Target, a carboxypeptidase-like regulatory domain-containing protein from Burkholderiales: MHNYPMVLTFVGKTGNRNQYLSDVPVTITDVNGNTVLETRSDGPFMLVSLPNGHYTVSVSYKGQAEHRTVNISNAAHARQMFVWSM

Starting design, a 92-residue minibinder: SNSLYSVLRELDPEVRRKLKKIGKKFRKIFKKAEKSGASLDEVKRLADKFIKELGEVSPDVAKFVKEVLEDIDDAEDLLLALLFFSKALANS

Computed backbone of the complex, before any changes:
Amino acid sequence: MHNYPMVLTFVGKTGNRNQYLSDVPVTITDVNGNTVLETRSDGPFMLVSLPNGHYTVSVSYKGQAEHRTVNISNAAHARQMFVWSM
Amino acid sequence: SNSLYSVLRELDPEVRRKLKKIGKKFRKIFKKAEKSGASLDEVKRLADKFIKELGEVSPDVAKFVKEVLEDIDDAEDLLLALLFFSKALANS
């Protein structure tokens, strides 16, 4: 029995077209502010397995930073799609 | 271990070659489905077939793909991801 990993997706929008991004810096912190992951994405999809709880996912692309609160649980995947206009 | 490419790097060349064949096959199938405006139900059926064939060769790849695709409820979003995976495998 295990929880569902979070699924992170990185997308750039150019006009009406989407393109998948890679090499996105990702930092994940827990509720106490401790960093539990600090990496660069290897492709547009990242699966992260962590204990149940709330986390902040911080990403940036071309100087544009985004932050999302994510809850990892036994119910379903937490899914976060990050979109940057390009 | 948290990306498709990290999973692929750990596989035998023979397994990677089989996945490449599956990628080429399904890239054509998914392109057809996109062109024809396939319904969400049809796209989900094709996704299940793709994941099943992947699982016969590499359970780890199939699991990664399944977890990314799970709960996508829009045909265009699902096809976009399927085209990415099939293309990535075909070019591996």
């Amino acid at each position: 029995m295990h929880n569902y990993p979070m699924v992170l997706t990185f997308v750039g929008k150019t006009g009406n077209r989407n393109q998948y991004l890679s090499d996105v810096p990702v930092t994940i912190t827990d509720v106490n502010g401790n960093t539990v992951l600090e990496t660069r994405s290897d492709g547009p999809f990242m699966l992260v397995s962590l204990p149940n709880g709330h986390y902040t996912v911080s990403v940036s692309y071309k100087g544009q930073a985004e932050h999302r609160t994510v809850n990892i649980s036994n119910a379903a995947h937490a899914r976060q799609m990050f979109v940057w206009s390009m | 271990s948290n990306s498709l490419y990290s999973v692929l790097r750990e596989l035998d060349p023979e397994v990677r070659r089989k996945l490449k064949k599956i990628g080429k096959k399904f890239r054509k199938i998914f392109k057809k489905a996109e062109k024809s405006g396939a319904s969400l139900d049809e796209v989900k059926r094709l996704a299940d077939k793709f994941i099943k064939e992947l699982g016969e060769v590499s359970p780890d790849v199939a699991k990664f793909v399944k977890e990314v695709l799970e709960d996508i409820d829009d045909a265009e979003d699902l096809l976009l991801a399927l085209l990415f995976f099939s293309k990535a495998l075909a070019n591996s």

The site centres on the target's strand residues Tyr20, Phe45 and Leu47, which meet binder helices 4 and 5. The binder's N-terminus lies against target Asp42, Met46 and Leu47, and the end of helix 4 reaches His77 and Arg79. All structures and effects here come from computation, not experiment. Each variant is built on, and compared with, the best design so far, called the parent sequence.

## Variant 1

V68Y+F84L is predicted to be a weaker binder than the parent sequence. On helix 4, Tyr68 keeps valine's contact with target Phe45, reaches Val7 and hydrogen-bonds to Thr9, but the smaller Leu84 on helix 5 loses Tyr20. The pose shifts and binder Phe64 leaves Phe45, suggesting that the new contacts cost established ones.

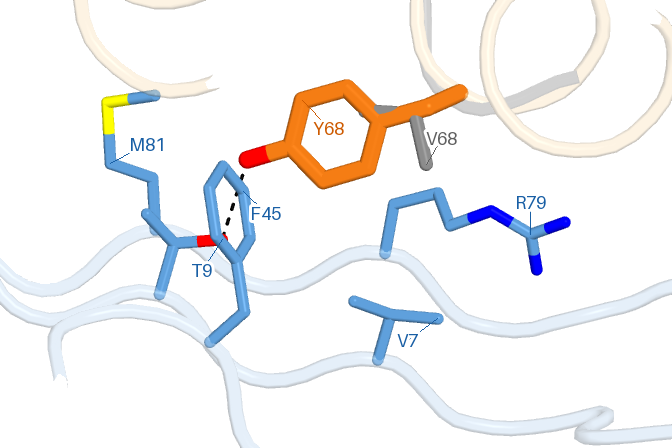
V68Y near target Val7, Thr9, Phe45 and Arg79, with the old binder overlaid on the new pose (old side chain gray, new orange, target residues blue). In every panel, a dashed line is a polar contact in that particular model; only those that persist from model to model count as bonds in the text.

## Variant 2

Predicted affinity goes up with N2V+Y5N+E67W. Asn5 on helix 1 adds a hydrogen bond to target Asp42, which tyrosine only packed against. Trp67 keeps glutamate's contacts with Leu47, His77 and Arg79, while its broad ring reaches Pro5 and it hydrogen-bonds to His77. Val2 retains the backbone bond to Leu47, and binder Ser1 takes over packing on Met46. The credit cannot be divided, and all three edits carry forward.

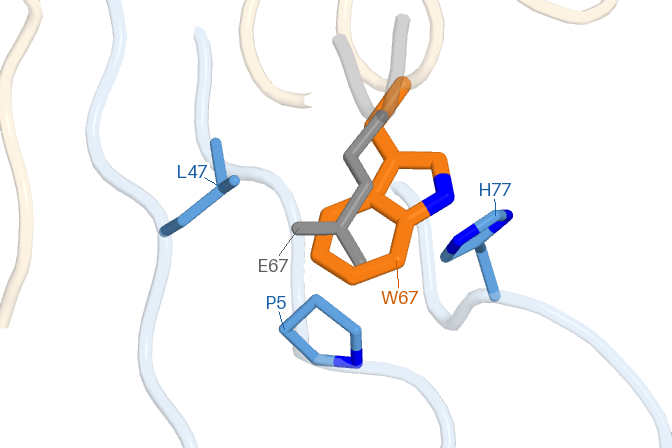
E67W with target Pro5, Leu47 and His77.

## Variant 3

The modelled affinity of R9E+F85L comes out behind. Binder Arg9 on helix 1 forms a salt bridge with target Asp42, whereas the like-charged glutamate finds no lasting partner. Leu85 still contacts Phe45, though without an aromatic ring. Either loss could matter.

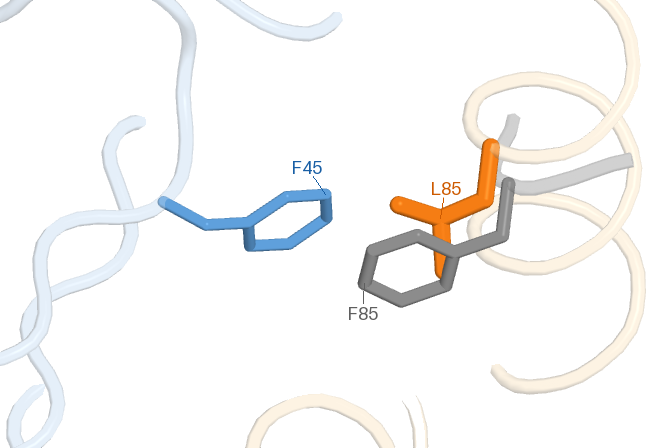
F85L with target Phe45.

## Variant 4

The binder with F64M+L80I should bind far less avidly than the parent sequence. Phe64 on helix 4 spans target Phe45 and Leu47, but methionine holds only Leu47. On helix 5, Ile80 keeps Tyr20 and loses Asn18. Both edits thin the packing, a likely cause of the drop.

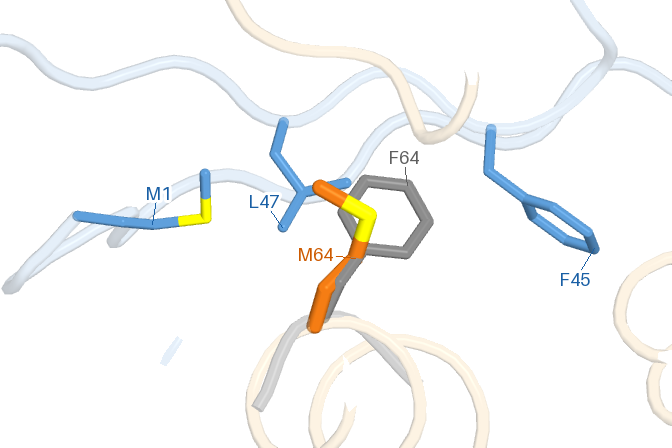
F64M with target Met1, Phe45 and Leu47.

## Variant 5

By the model's reckoning, N5D+V68D+D77E is a much weaker binder. No reliable pose emerges, so explanations are tentative. In the parent's arrangement, Asp5 would face the target's acidic Asp42, and Asp68 would press a charge against Phase-spanning hydrophobic surface at Phe45. Binder Asp77 only grazes the target to begin with.

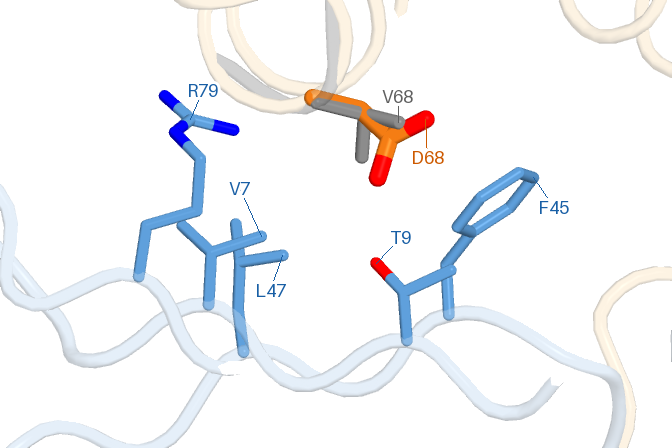
V68D overlaid on the parent's pose, near target Val7, Phe45 and Leu47.

## Variant 6

V2I+S3R+E70K is predicted to be a far weaker binder. Ile2 and Lys70, both in loops, preserve their backbone bonds to target Leu47 and Arg79. Arg3 abandons serine's hydrogen bond and packing with Asp42, bonding instead to Thr39 and the Arg40 backbone. Losing Asp42 may hurt, as may placing lysine near Arg79.

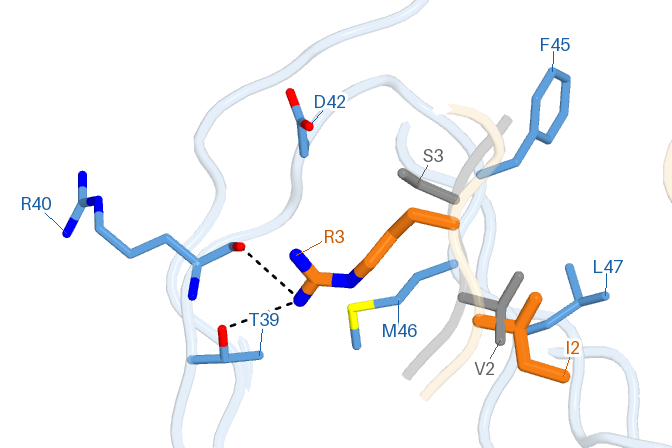
S3R and V2I near target Thr39, Arg40, Asp42 and Leu47.

## Variant 7

Predicted affinity falls sharply with S1Y+D77M. Tyr1 extends serine's contact with target Met46 to Thr39, Val48 and the Arg40 backbone. Met77, at a previously marginal helix 5 position, settles against Val11, Asn18 and Tyr20. Binder Phe84 loses Tyr20, but the mostly expanded contacts do not readily explain so large a fall.

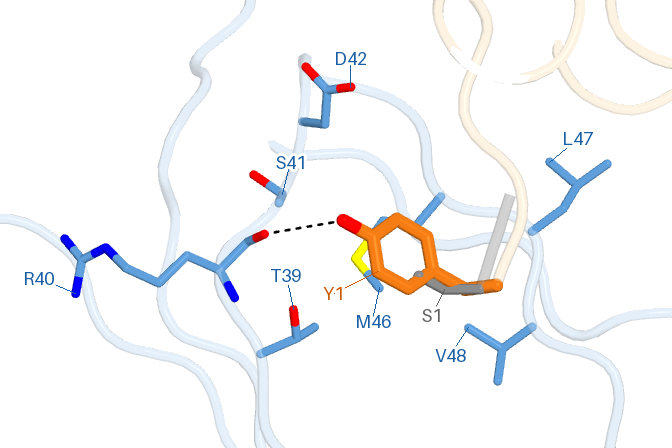
S1Y near target Thr39, Arg40, Met46 and Val48.

## Variant 8

The computed affinity of N5S+F64L comes out far behind. Ser5 is apparently too short to keep asparagine's hydrogen bond and only brushes target Asp42. Leu64 loses Phe45 and scarcely reaches Leu47, so the polar and hydrophobic patches both lose contact.

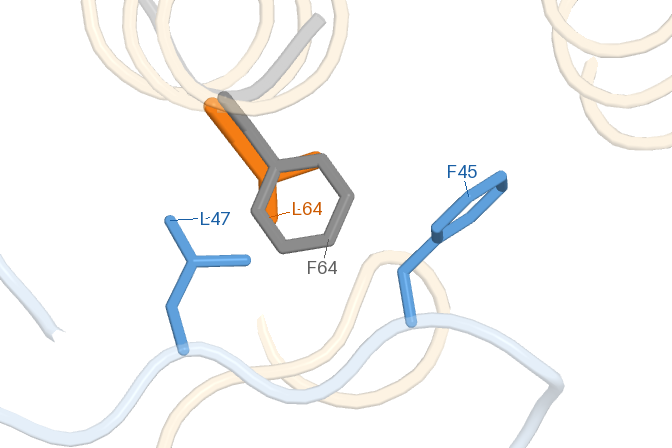
F64L with target Phe45 and Leu47.

## Variant 9

The binder with F64Y+E70W+F84M is expected to bind much less avidly. Tyr64 touches target Met1 and Leu47 but leaves Phe45, despite remaining aromatic. Trp70 trades the backbone bond to Arg79 for packing on His77. Met84 keeps phenylalanine's partners, Tyr20, Pro44 and Phe45, so the clearest losses lie at positions 64 and 70.

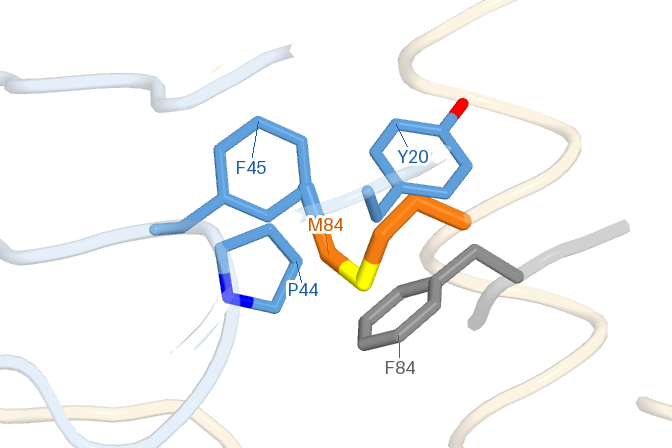
F84M with target Tyr20, Pro44 and Phe45.

## Variant 10

The model makes R9W+F64Y a far weaker binder. Trp9 gives up the salt bridge to target Asp42 and gains no steady contact. Tyr64 hydrogen-bonds to the Phe45 backbone but no longer packs against that residue, suggesting that its hydroxyl draws the ring out of position.

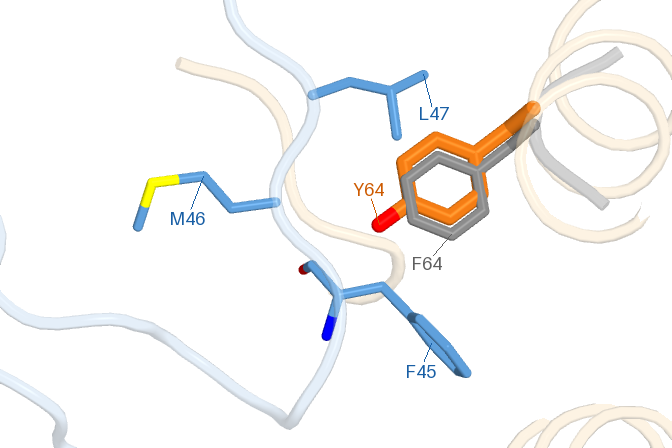
F64Y with target Phe45, Met46 and Leu47.

## Variant 11

E70D+D77P is predicted to bind about as well as the parent sequence, and is not carried forward. Asp70 retains both the negative charge and the backbone bond to target Arg79. Pro77, like aspartate, only skims Tyr20. Little changes at the interface, which fits the result.

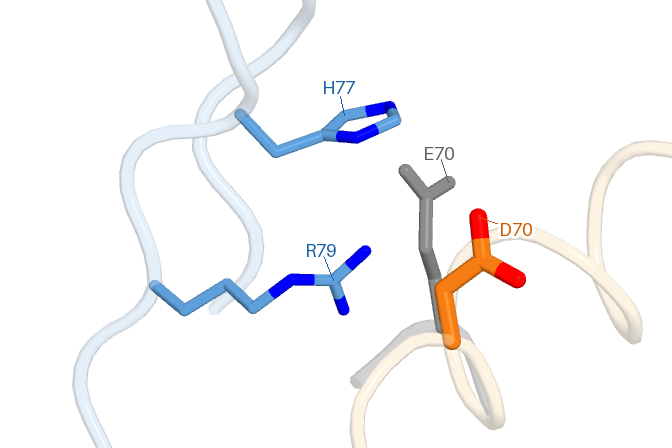
E70D with target His77 and Arg79.

## Variant 12

Predicted affinity goes down with L80F+A81K. Phe80 is bulkier than leucine yet meets the same target residues, Asn18 and Tyr20. Lys81, also on helix 5, loses alanine's backbone bond to Tyr20 and lies against Phe45, probably a poor setting for a charged side chain.

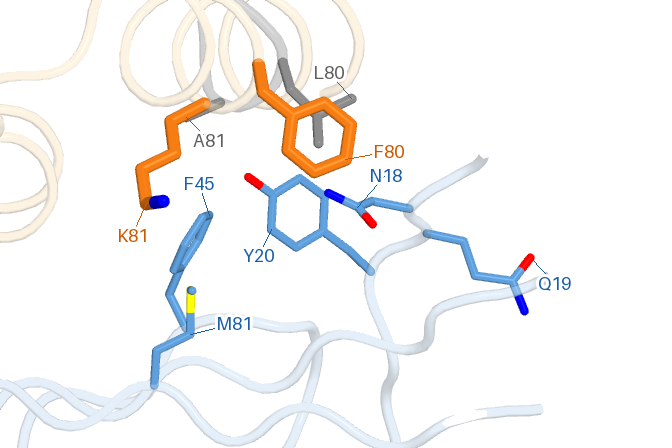
L80F and A81K near target Asn18, Tyr20 and Phe45.

## Variant 13

The modelled affinity of N5D+D77G comes out far behind. Asp5 loses the bond to target Asp42, plausibly through charge repulsion. Gly77 makes only slight contact and may loosen helix 5. The pose shifts, and the binder's N-terminus loses its packing on Met46 and Asp42 and its backbone bond to Leu47.

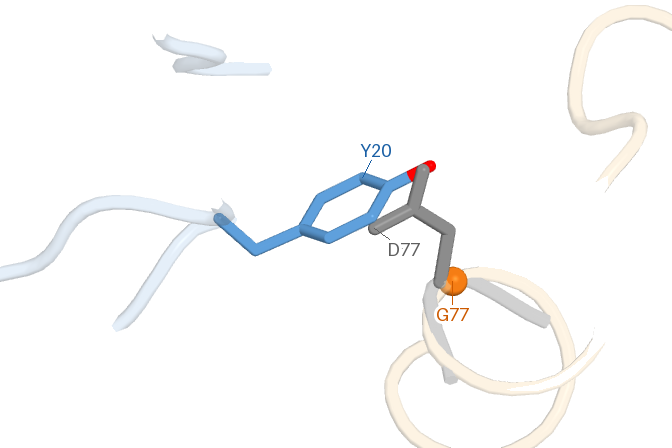
D77G near target Tyr20, with the old binder overlaid on the new pose.

## Variant 14

The binder with N5G+F85Y should bind far less avidly, and the model cannot place it with confidence. Glycine removes the amide that bonds to target Asp42, while Tyr85 adds a hydroxyl to a ring that rests on Phe45 in the parent. Without a dependable pose, the cause remains uncertain.

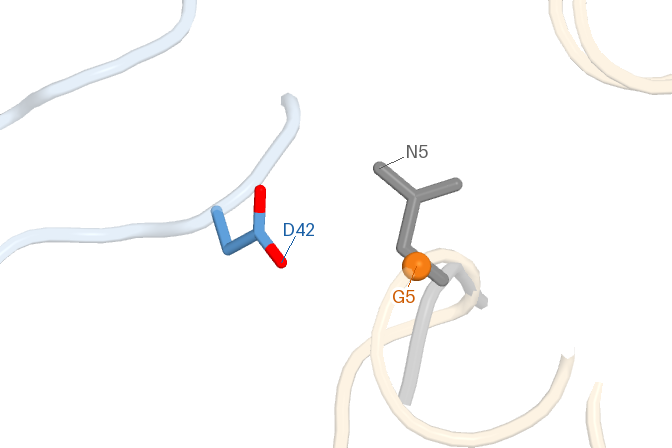
N5G with target Asp42.

## Variant 15

By the model's reckoning, F64M+F84L+F85Y is a much weaker binder. Leu84 and Tyr85 keep their predecessors' partners, but Met64 again loses target Phe45, and binder Trp67 slips off Pro5. Every replacement of Phe64 has lost Phe45 packing and fared much worse, though always alongside other edits.

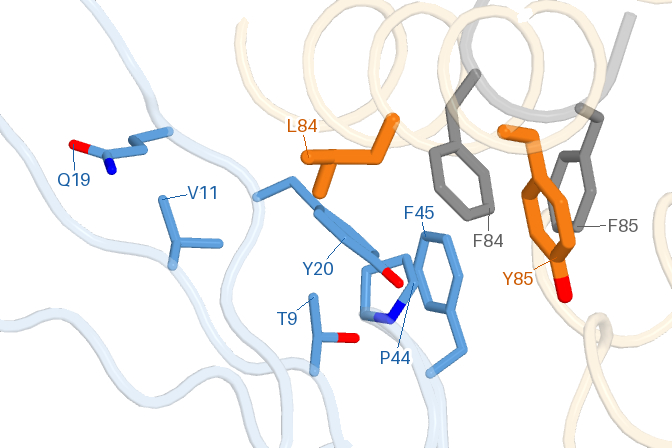
F84L and F85Y near target Tyr20, Pro44 and Phe45.

## Variant 16

L80M+F84W is predicted to be a stronger binder than the parent sequence. The longer, flexible Met80 adds target Gln19 to leucine's contacts with Asn18 and Tyr20. Trp84 presents a larger ring to the same Tyr20, Pro44 and Phe45. Together they probably fill this patch better without displacing other contacts, and both carry forward.

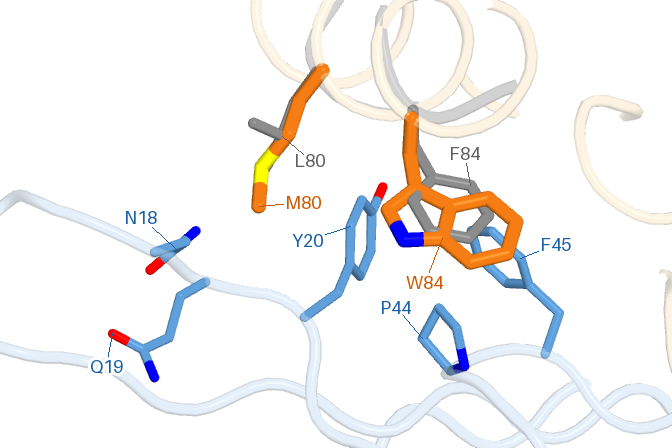
F84W and L80M near target Asn18, Gln19, Tyr20, Pro44 and Phe45.

## Variant 17

Predicted affinity drops steeply with V2Q+V68L+M80L. Gln2 keeps the backbone bond to target Leu47, but Leu80 loses Gln19 and binder Ala81 loses its bond to Tyr20. Leu68 reaches Val7 while binder Phe64 comes off Phe45. The same happens with Tyr68, suggesting that larger residues here crowd Phe64.

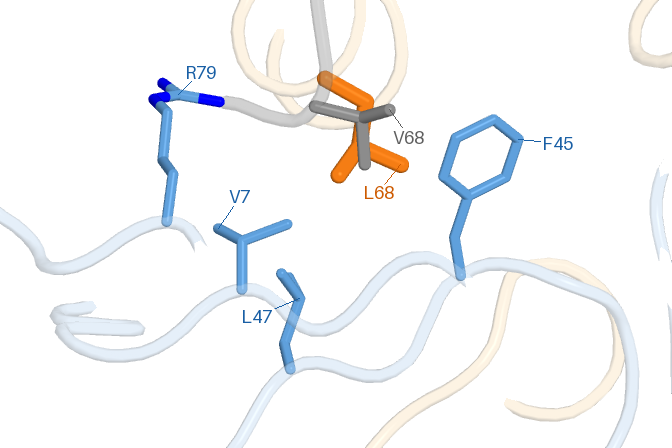
V68L near target Val7, Phe45, Leu47 and Arg79.

## What the target wants

The best design is variant 16, which carries N2V+Y5N+E67W+L80M+F84W: SVSLNSVLRELDPEVRRKLKKIGKKFRKIFKKAEKSGASLDEVKRLADKFIKELGEVSPDVAKFVKWVLEDIDDAEDLLMALLWFSKALANS

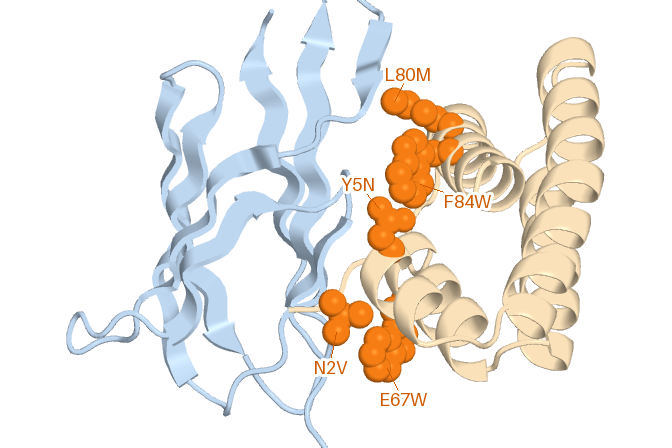
The final complex, with the target pale blue, the binder pale orange and side chains that differ from the start as orange spheres.

Its modelled interface is confident, and it is predicted to bind far better than the starting design. Because edits always come in groups, preferences at single positions are inferences.

The predictions favor a hydrophobic cluster around target Phe45, made of binder Phe64, a compact Val68, Trp84 and Phe85. On one side, they favor a large ring at 67, covering target Pro5, Leu47 and His77. On the other, they favor a flexible Met80 along target Asn18, Gln19 and Tyr20, with a small Ala81 beside it.

At target Asp42, the favored partners are a small Ser3 and a neutral hydrogen-bond donor, Asn5, with Arg9 best retained. Backbone bonds run from binder positions 2, 67, 70 and 81 to target Leu47, Arg79 and Tyr20, and binder Asp71 forms a salt bridge with Arg79. Position 70 appears to accept either acidic residue, and the peripheral position 77 tolerates proline.

The predictions argue against replacing Phe64, enlarging or charging position 68, making position 5 smaller or acidic, and putting acids opposite Asp42. Extra contacts at the rim bring no predicted benefit in variants that disturb the packing on Phe45 and Tyr20.